A surface crowded with carboxylates is awkward to bind. Aspartate and glutamate hold water tightly, and a protein that covers them has to repay that loss with well-placed charges and hydrogen bonds. That is the problem posed by this site on a DUF5615 family PIN-like protein from Anaerolineae, and the binder facing it is a nanobody. Every verdict on binding comes from a prediction of the interface, with structures and outcomes alike computed rather than measured.

Target sequence: MSKVKILLDEDVWVGLAEALRENGYDAISVRALNRMGFSDEEQMAFATADNRTILTHNIQDFAPMVADYFERGIPNSGVIVARQFDKGTLLRRTLTLLKSVTSEEMANTLRFV

Starting nanobody: EVQLVESGGGLVQPGGSLRLSCTTSTSLLNISKMGWYRQAPGKQRELVASIFSDGTINYADSMKGRFTISRDNARNTVFLEMNNLTTEDTAVYYCNAKVRIGSYKTEAYWGQGTQVTVSS

Co-folded model of the target and the binder:
């Protein structure tokens, strides 16, 4: 049973990664990895290879993709969709979710905060 | 297959303004996200602003309301209005589009960039 490892999509507040790390989670932003502007499929492949759940604001692209992967049996490390909250609310709701799930439970799953 | 053409760059004095344009060869209705990125000499490419197909806009914190992204669906064009420019805004500015391919996939395309130089 493992804590969720997180990859923040490029549109998510980059400071969330540091705040999550201060709370004991392995989190990094695609901005810190210089992986901006790649397709969503490329980012999902990278996240899955590094066993990271993607946290994104982009429900329109990621929700259909997760559903397609599930139907086709393509494994992934899961996606968390967050609304455009203020920074404090985003952090609090993300931590609440992360405390409630393991990395294994996030696999192939879409969750909301 | 999809082409993105940036324009509107140039030389401007500190405190000045520029409006960048990115025209696409496909309808903006086929695009899930458009974004402006920049790369200054010796630095990594960074996100400036993005606009999603539903109209949601995201700005990098460092832009602090000096920059405005907008779109004109009729002209297949996305704009970046840059105000109160400083020498730290000197960079090549690129647009990027995530184009929908069917119901479940996107492909990413980059323009070739337009140079913005802020110099006294």
């Amino acid at each position: 049973m493992s804590k969720v490892k997180i990859l923040l999509d490029e549109d998510v507040w980059v400071g969330l990664a540091e705040a999550l790390r201060e709370n004991g989670y392995d989190a990094i932003s695609v901005r810190a990895l210089n992986r901006m502007g790649f397709s969503d499929e490329e980012q999902m492949a990278f996240a899955t290879a590094d066993n990271r759940t993607i946290l994104t604001h982009n429900i329109q692209d990621f929700a259909p993709m997760v559903a397609d992967y599930f139907e086709r049996g393509i494994p992934n490390s899961g996606v968390i969709v967050a609304r455009q909250f203020d920074k404090g609310t985003l952090l609090r709701r993300t931590l609440t979710l992360l405390k409630s799930v393991t990395s294994e439970e996030m696999a192939n799953t879409l969750r909301f905060v | 297959e999809v082409q993105l053409v940036e324009s509107g760059g140039g030389l401007v004095q500190p405190g000045g303004s520029l409006r960048l344009s990115c025209t696409t060869s496909t309808s903006l209705l086929n695009i899930s996200k458009m974004g402006w990125y920049r790369q200054a000499p010796g630095k990594q490419r960074e996100l400036v602003a993005s606009i999603f197909s539903d109209g949601t806009i995201n700005y990098a914190d460092s832009m602090k309301g000096r920059f405005t992204i907008s779109r004109d669906n009729a002209r297949n064009t996305v704009f970046l209005e840059m105000n109160n420019l400083t020498t730290e805004d000197t960079a090549v500015y690129y647009c990027n589009a995530k184009v929908r391919i069917g119901s479940y996939k996107t492909e990413a395309y980059w323009g070739q960039g337009t140079q913005v130089t802020v110099s006294s």

Residues are numbered sequentially along each chain, with no antibody numbering scheme. Each round mutates the baseline, the best nanobody so far.

## Round 1: positions 56 and 106

The mutations are T to D at position 56 and T to W at position 106. In CDR2, T56 rests against the target's Q84, while T106 in CDR3 only grazes the target's S39, D40, E41 and D61.

The variant ranks far lower. It has no reliable predicted placement on the target, so there are no new contacts to show which mutation is responsible.

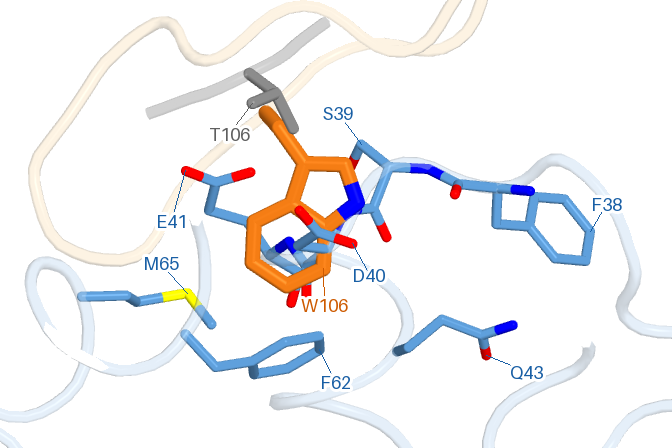
T to W at position 106, overlaid on the baseline pose, with the old side chain gray, the new one orange and target residues including S39, D40, E41 and M65 blue. Here and below, any dashes link polar atoms that lie close in one sampled model; some don't hold up in repeat predictions, and the text doesn't count them.

## Round 2: positions 56 and 105

T to D at position 56 now comes with K to H at position 105. The threonine touches the target's Q84, and the CDR3 lysine lies against the target's E41.

This pair ranks lower. The nanobody is modelled in a different orientation, where D56 meets the target's V14 and forms a salt bridge with its R31, and H105 touches its Q60. The new salt bridge belongs to a rearranged interface, so it cannot be read as an addition to the old one.

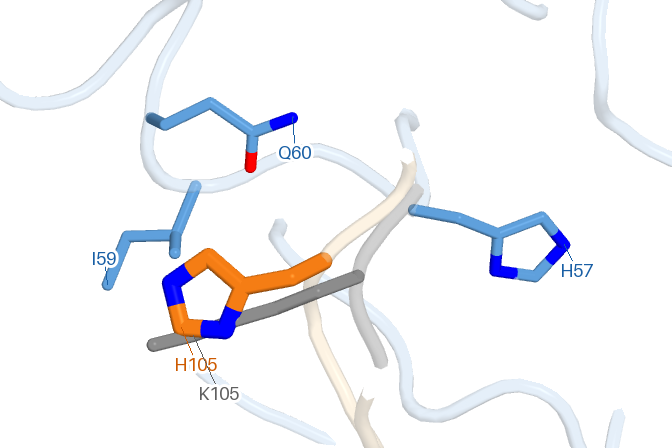
K to H at position 105, with the old binder overlaid on the new pose beside target H57, I59 and Q60.

## Round 3: positions 56 and 102

Here T to D at position 56, beside the target's Q84, is joined by G to S at position 102, a CDR3 site with no lasting target contact.

The result ranks far lower, and its docking is uncertain. Added negative charge or the loss of a flexible glycine might be costly in this sequence, but no contacts are available to settle it.

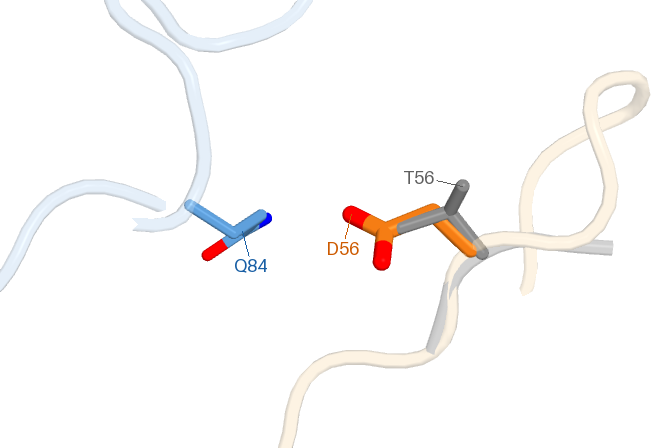
T to D at position 56, overlaid on the baseline pose beside target Q84.

## Round 4: positions 56, 57 and 106

This round combines T to D at position 56, I to K at position 57 and T to W at position 106. T56 contacts the target's Q84, I57 has no consistent partner, and T106 skims the acidic patch around the target's D40.

It ranks far lower, with no dependable pose. Adding the lysine does not rescue the pair from round 1.

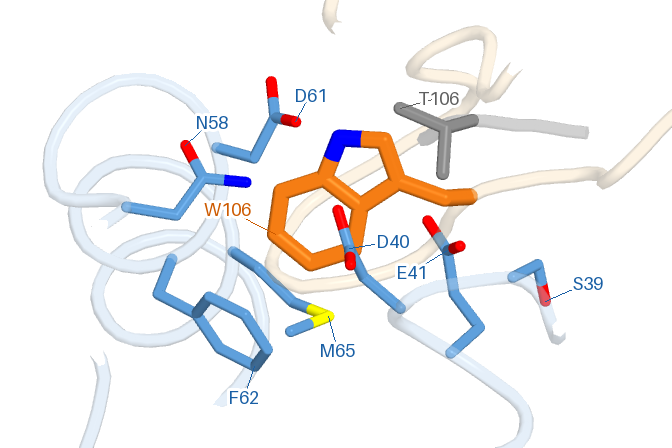
T to W at position 106, overlaid on the baseline pose near target S39, D40, E41, D61 and M65.

## Round 5: positions 57, 105 and 106

The mutations are I to K at position 57, K to H at position 105 and T to W at position 106. Of the old residues, only K105 makes a firm contact, with the target's E41.

Against the baseline, the trio ranks far lower. The prediction cannot place it with confidence, which leaves the cause open.

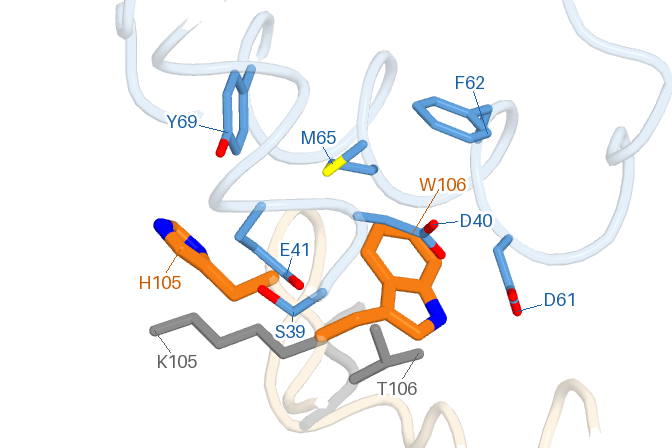
T to W at position 106 and K to H at position 105, overlaid on the baseline pose near target E41, D61, M65 and Y69.

## Round 6: positions 53 and 106

S to L at position 53 is paired with T to R at position 106. S53 in CDR2 hydrogen bonds to the target's Q60, and T106 sits loosely by the acidic patch.

This variant ranks far lower and finds no convincing pose. Leucine lacks serine's hydrogen-bonding hydroxyl, and arginine may fit poorly despite its complementary charge. Either could account for the drop.

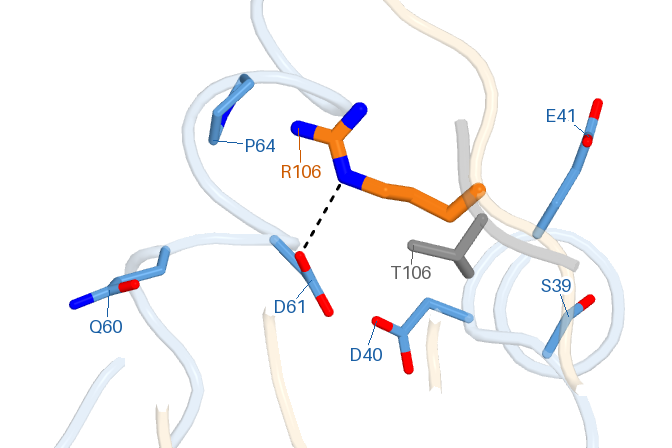
T to R at position 106, near target D40, E41, Q60 and D61.

## Round 7: positions 101, 106 and 107

All three mutations fall in CDR3: I to T at position 101, T to W at position 106 and E to S at position 107. I101 has no regular target contact, T106 brushes the acidic patch, and E107 just reaches the target's S39.

The design ranks higher and becomes the baseline. W106 lies against the target's E41, D61, M65 and D68, and its backbone hydrogen bonds to the target's S39 and E41. T101 and S107 engage the target no more than their predecessors did. The binder's framework residues Y37 and L47 gain contacts, while its Y104, K105 and A108 give some up.

Tryptophan plausibly supplies a broad packing surface, yet it also appears in earlier losing variants. Removing the negative E107 near an acidic surface may be what lets the loop settle, though a contribution from T101 cannot be excluded.

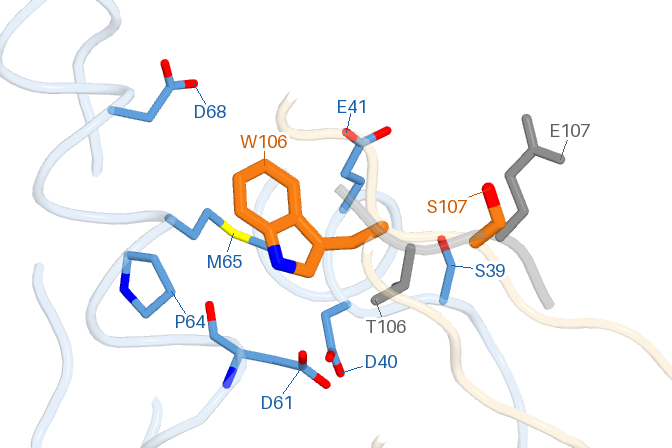
T to W at position 106 and E to S at position 107, with target S39, E41, D61, M65 and D68.

## Round 8: positions 57 and 105

I to K at position 57 and K to H at position 105 are applied together. In this baseline, I57 lightly touches the target's Q84, and K105 its E41.

The pair ranks higher, and both mutations are kept. K57 has no stable partner and H105 only grazes the target's E41. The binder's F52 gains contact with the target's H57, while the binder's L47 and N58 each lose an interaction with the target's D11.

These contacts do not explain the gain. However, this sequence differs from the round 5 variant only by T101 and S107, so one or both matter despite making so little contact.

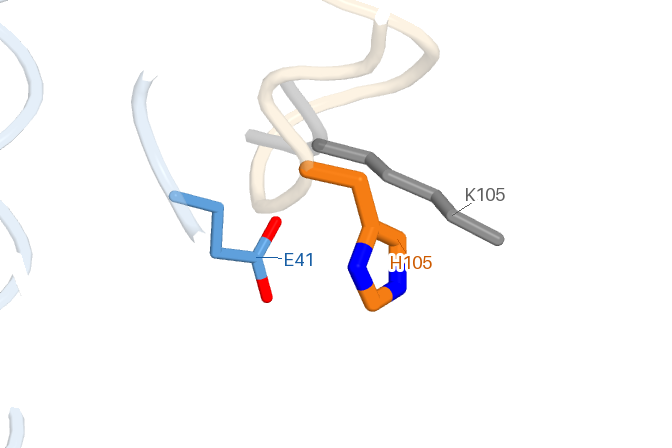
K to H at position 105, beside target E41.

## Round 9: positions 33, 56 and 102

K to R at position 33 accompanies T to D at position 56 and G to S at position 102. K33 in CDR1 forms salt bridges with the target's E10 and D11. T56 leans on the target's Q84, and G102 has no steady partner.

The combination ranks far lower, with no trustworthy pose. It includes the pair from round 3, so the arginine cannot be singled out for blame.

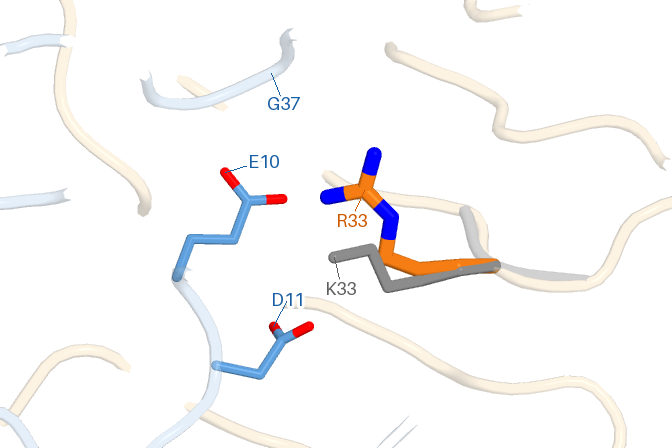
K to R at position 33, overlaid on the baseline pose near target E10, D11 and G37.

## Round 10: positions 33 and 54

K to R at position 33 now comes with D to N at position 54. K33 pairs with the target's E10 and D11, while D54 in CDR2 has no persistent contact in this baseline.

This version ranks higher and takes over as the baseline. R33 keeps both salt bridges and now packs against the target's E10 as well as D11, and N54 brushes the target's Q60. The binder's N96 adds packing with the target's G37, while its L47 leaves the target's E10.

Arginine's broad guanidinium group may suit the adjacent carboxylates, and asparagine removes a negative charge with little change in shape. This round alone does not separate the two effects.

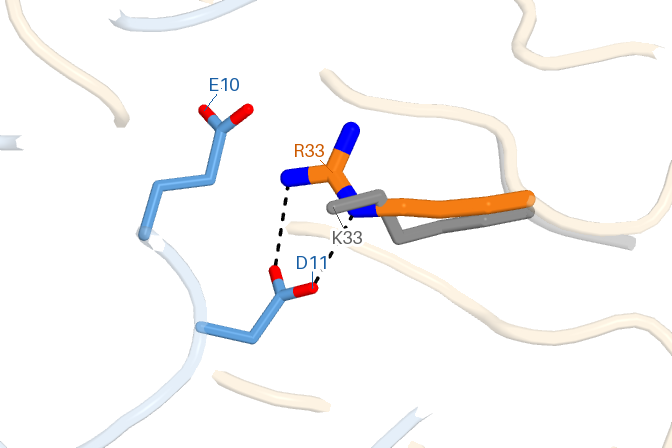
K to R at position 33, with target E10 and D11.

## Round 11: positions 56 and 96

The mutations are T to D at position 56, next to the target's Q84, and N to R at position 96. N96 in CDR3 sits against the target's G37 and hydrogen bonds to its backbone.

The variant ranks far lower and cannot be docked reliably. Arginine may be too long for such a close approach to the target's backbone, although D56 clouds that reading.

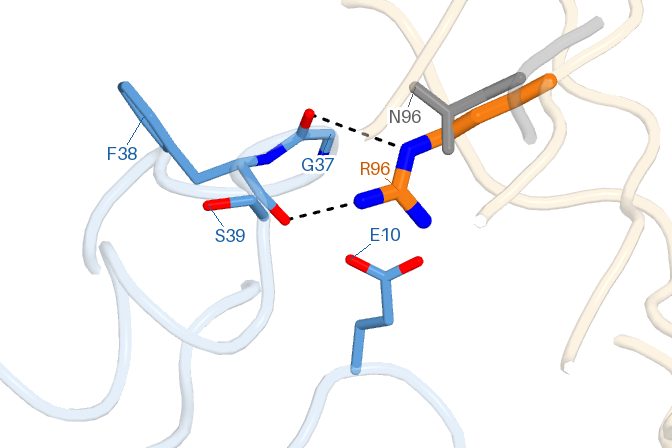
N to R at position 96, near target E10, G37, F38 and S39.

## Round 12: positions 58 and 108

N to F at position 58 is combined with A to V at position 108. The binder's N58 touches the target's D11 and hydrogen bonds to its Q84, and A108 rests on the target's S39.

Together they rank far lower, leaving the pose unresolved. Both put larger, greasier side chains against polar residues, so crowding or lost hydrogen bonding is a plausible cause.

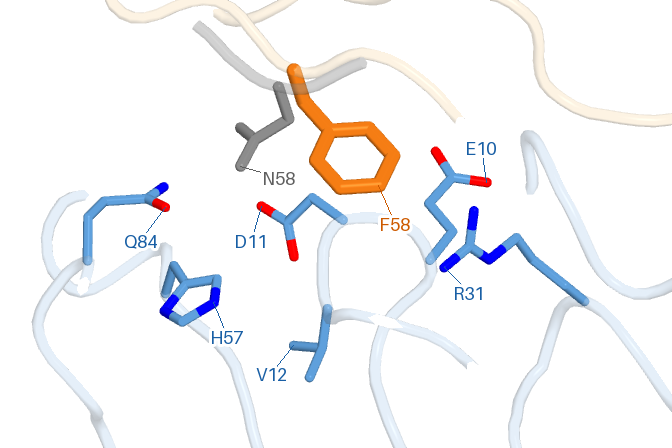
N to F at position 58, near target E10, D11, H57 and Q84.

## Round 13: positions 98 and 104

This round makes K to R at position 98 and Y to W at position 104. K98 in CDR3 bridges the target's E10 and D40, touches its G37 and hydrogen bonds to its F38 backbone. Y104 lies against the target's D68 and R72.

The design ranks lower. R98 keeps the salt bridges and hydrogen bond, adds a bridge to the target's D9, and shifts its packing from G37 to E10. W104 retains only the target's R72. The lost packing may outweigh the extra charge pair, but either mutation could be responsible.

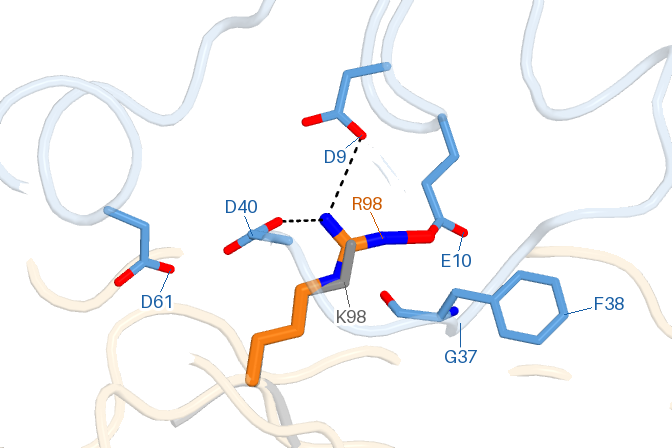
K to R at position 98, with target D9, E10, G37, F38 and D40.

## Round 14: positions 52, 98 and 104

The mutations are F to H at position 52, K to N at position 98 and Y to W at position 104. F52 in CDR2 covers the target's D11, H57 and N58. K98 links the target's E10 and D40, and Y104 meets its D68 and R72.

This set ranks far lower, without a credible pose. Short, neutral asparagine cannot replace lysine's salt bridges, which makes it a likely contributor, though it is not tested alone.

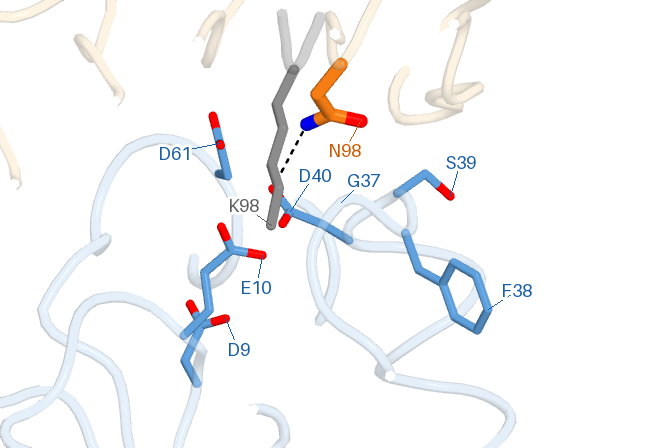
K to N at position 98, near target D9, E10, F38 and D40.

## Round 15: positions 56 and 102

T to D at position 56 and G to S at position 102 are tried on the current baseline. T56 still touches the target's Q84, and G102 still has no regular partner.

The pair ranks higher and is carried forward. D56 keeps the contact with the target's Q84, the backbone of the binder's K57 gains a hydrogen bond to that glutamine, and S102 makes no lasting contact.

This sequence differs from the far lower ranked round 9 variant only in having N rather than D at position 54. A reasonable inference is that CDR2 tolerates an aspartate at 54 or 56, but that having both brings too much negative charge toward this target.

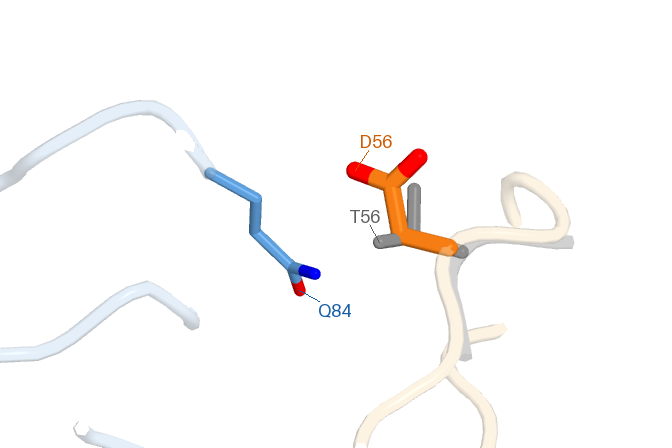
T to D at position 56, beside target Q84.

## Round 16: positions 33 and 96

R to G at position 33 is paired with N to F at position 96. R33 forms salt bridges with the target's E10 and D11, and N96 hydrogen bonds to the backbone of its G37.

The variant ranks far lower, with no secure placement. Glycine removes the charged side chain and phenylalanine replaces a small amide with a bulky ring, so both could contribute.

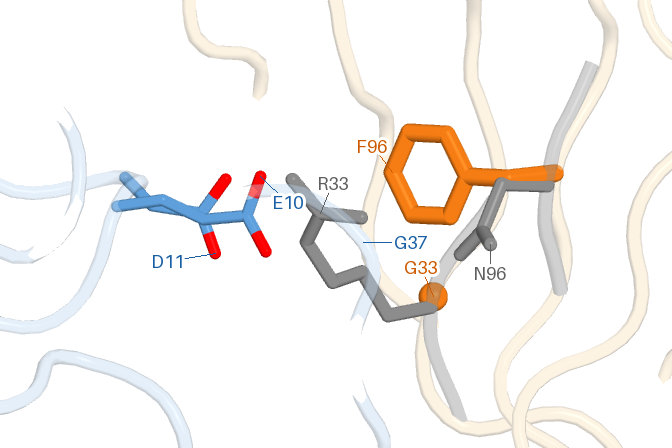
R to G at position 33 and N to F at position 96, overlaid on the baseline pose near target E10, D11 and G37.

## The resulting design

The best design comes from round 15. It ranks far higher than the start and has a confidently predicted interface. Its new residues are R33, N54, D56, K57, T101, S102, H105, W106 and S107.

Final nanobody: EVQLVESGGGLVQPGGSLRLSCTTSTSLLNISRMGWYRQAPGKQRELVASIFSNGDKNYADSMKGRFTISRDNARNTVFLEMNNLTTEDTAVYYCNAKVRTSSYHWSAYWGQGTQVTVSS

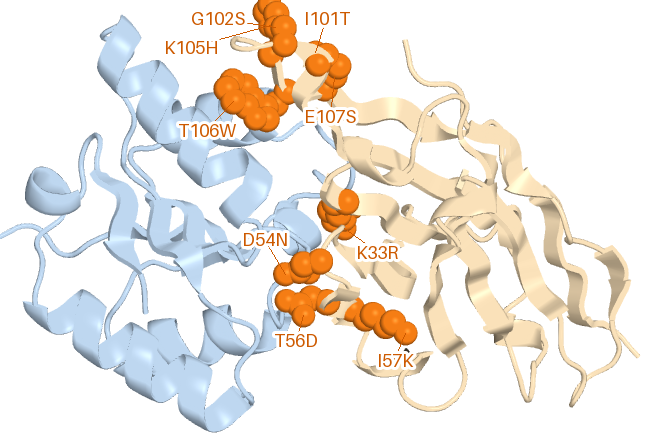
The whole final complex, with the target pale blue, the binder pale orange and the side chains that differ from the start as orange spheres.

## What this target wants

The predictions favor positive charge in specific places: arginine at binder position 33 for the target's E10 and D11, and lysine at 98 for its E10 and D40. Aromatic residues supply packing, with F52 against the target's D11, H57 and N58, and W106 along the target helix from D61 to D68. That tryptophan is favored only in designs that also carry T101 and S107.

Small polar side chains complete the modelled interface. The binder's S32, S50, S53, N58 and N96 hydrogen bond to the target's D61, D11, Q60, Q84 and G37 backbone, respectively. The framework helps too, with Y37 bonding to the target's E10 and the binder's D61 pairing with the target's K87.

The predictions disfavor aspartates at both 54 and 56. Less certainly, since those mutations come in groups, they disfavor losing the positive charge at 33 or 98 and putting bulky side chains at 53, 58 or 96. They also favor revisiting a rejected mutation once its neighbors have changed, because a residue that hardly meets the target can decide how another one fares.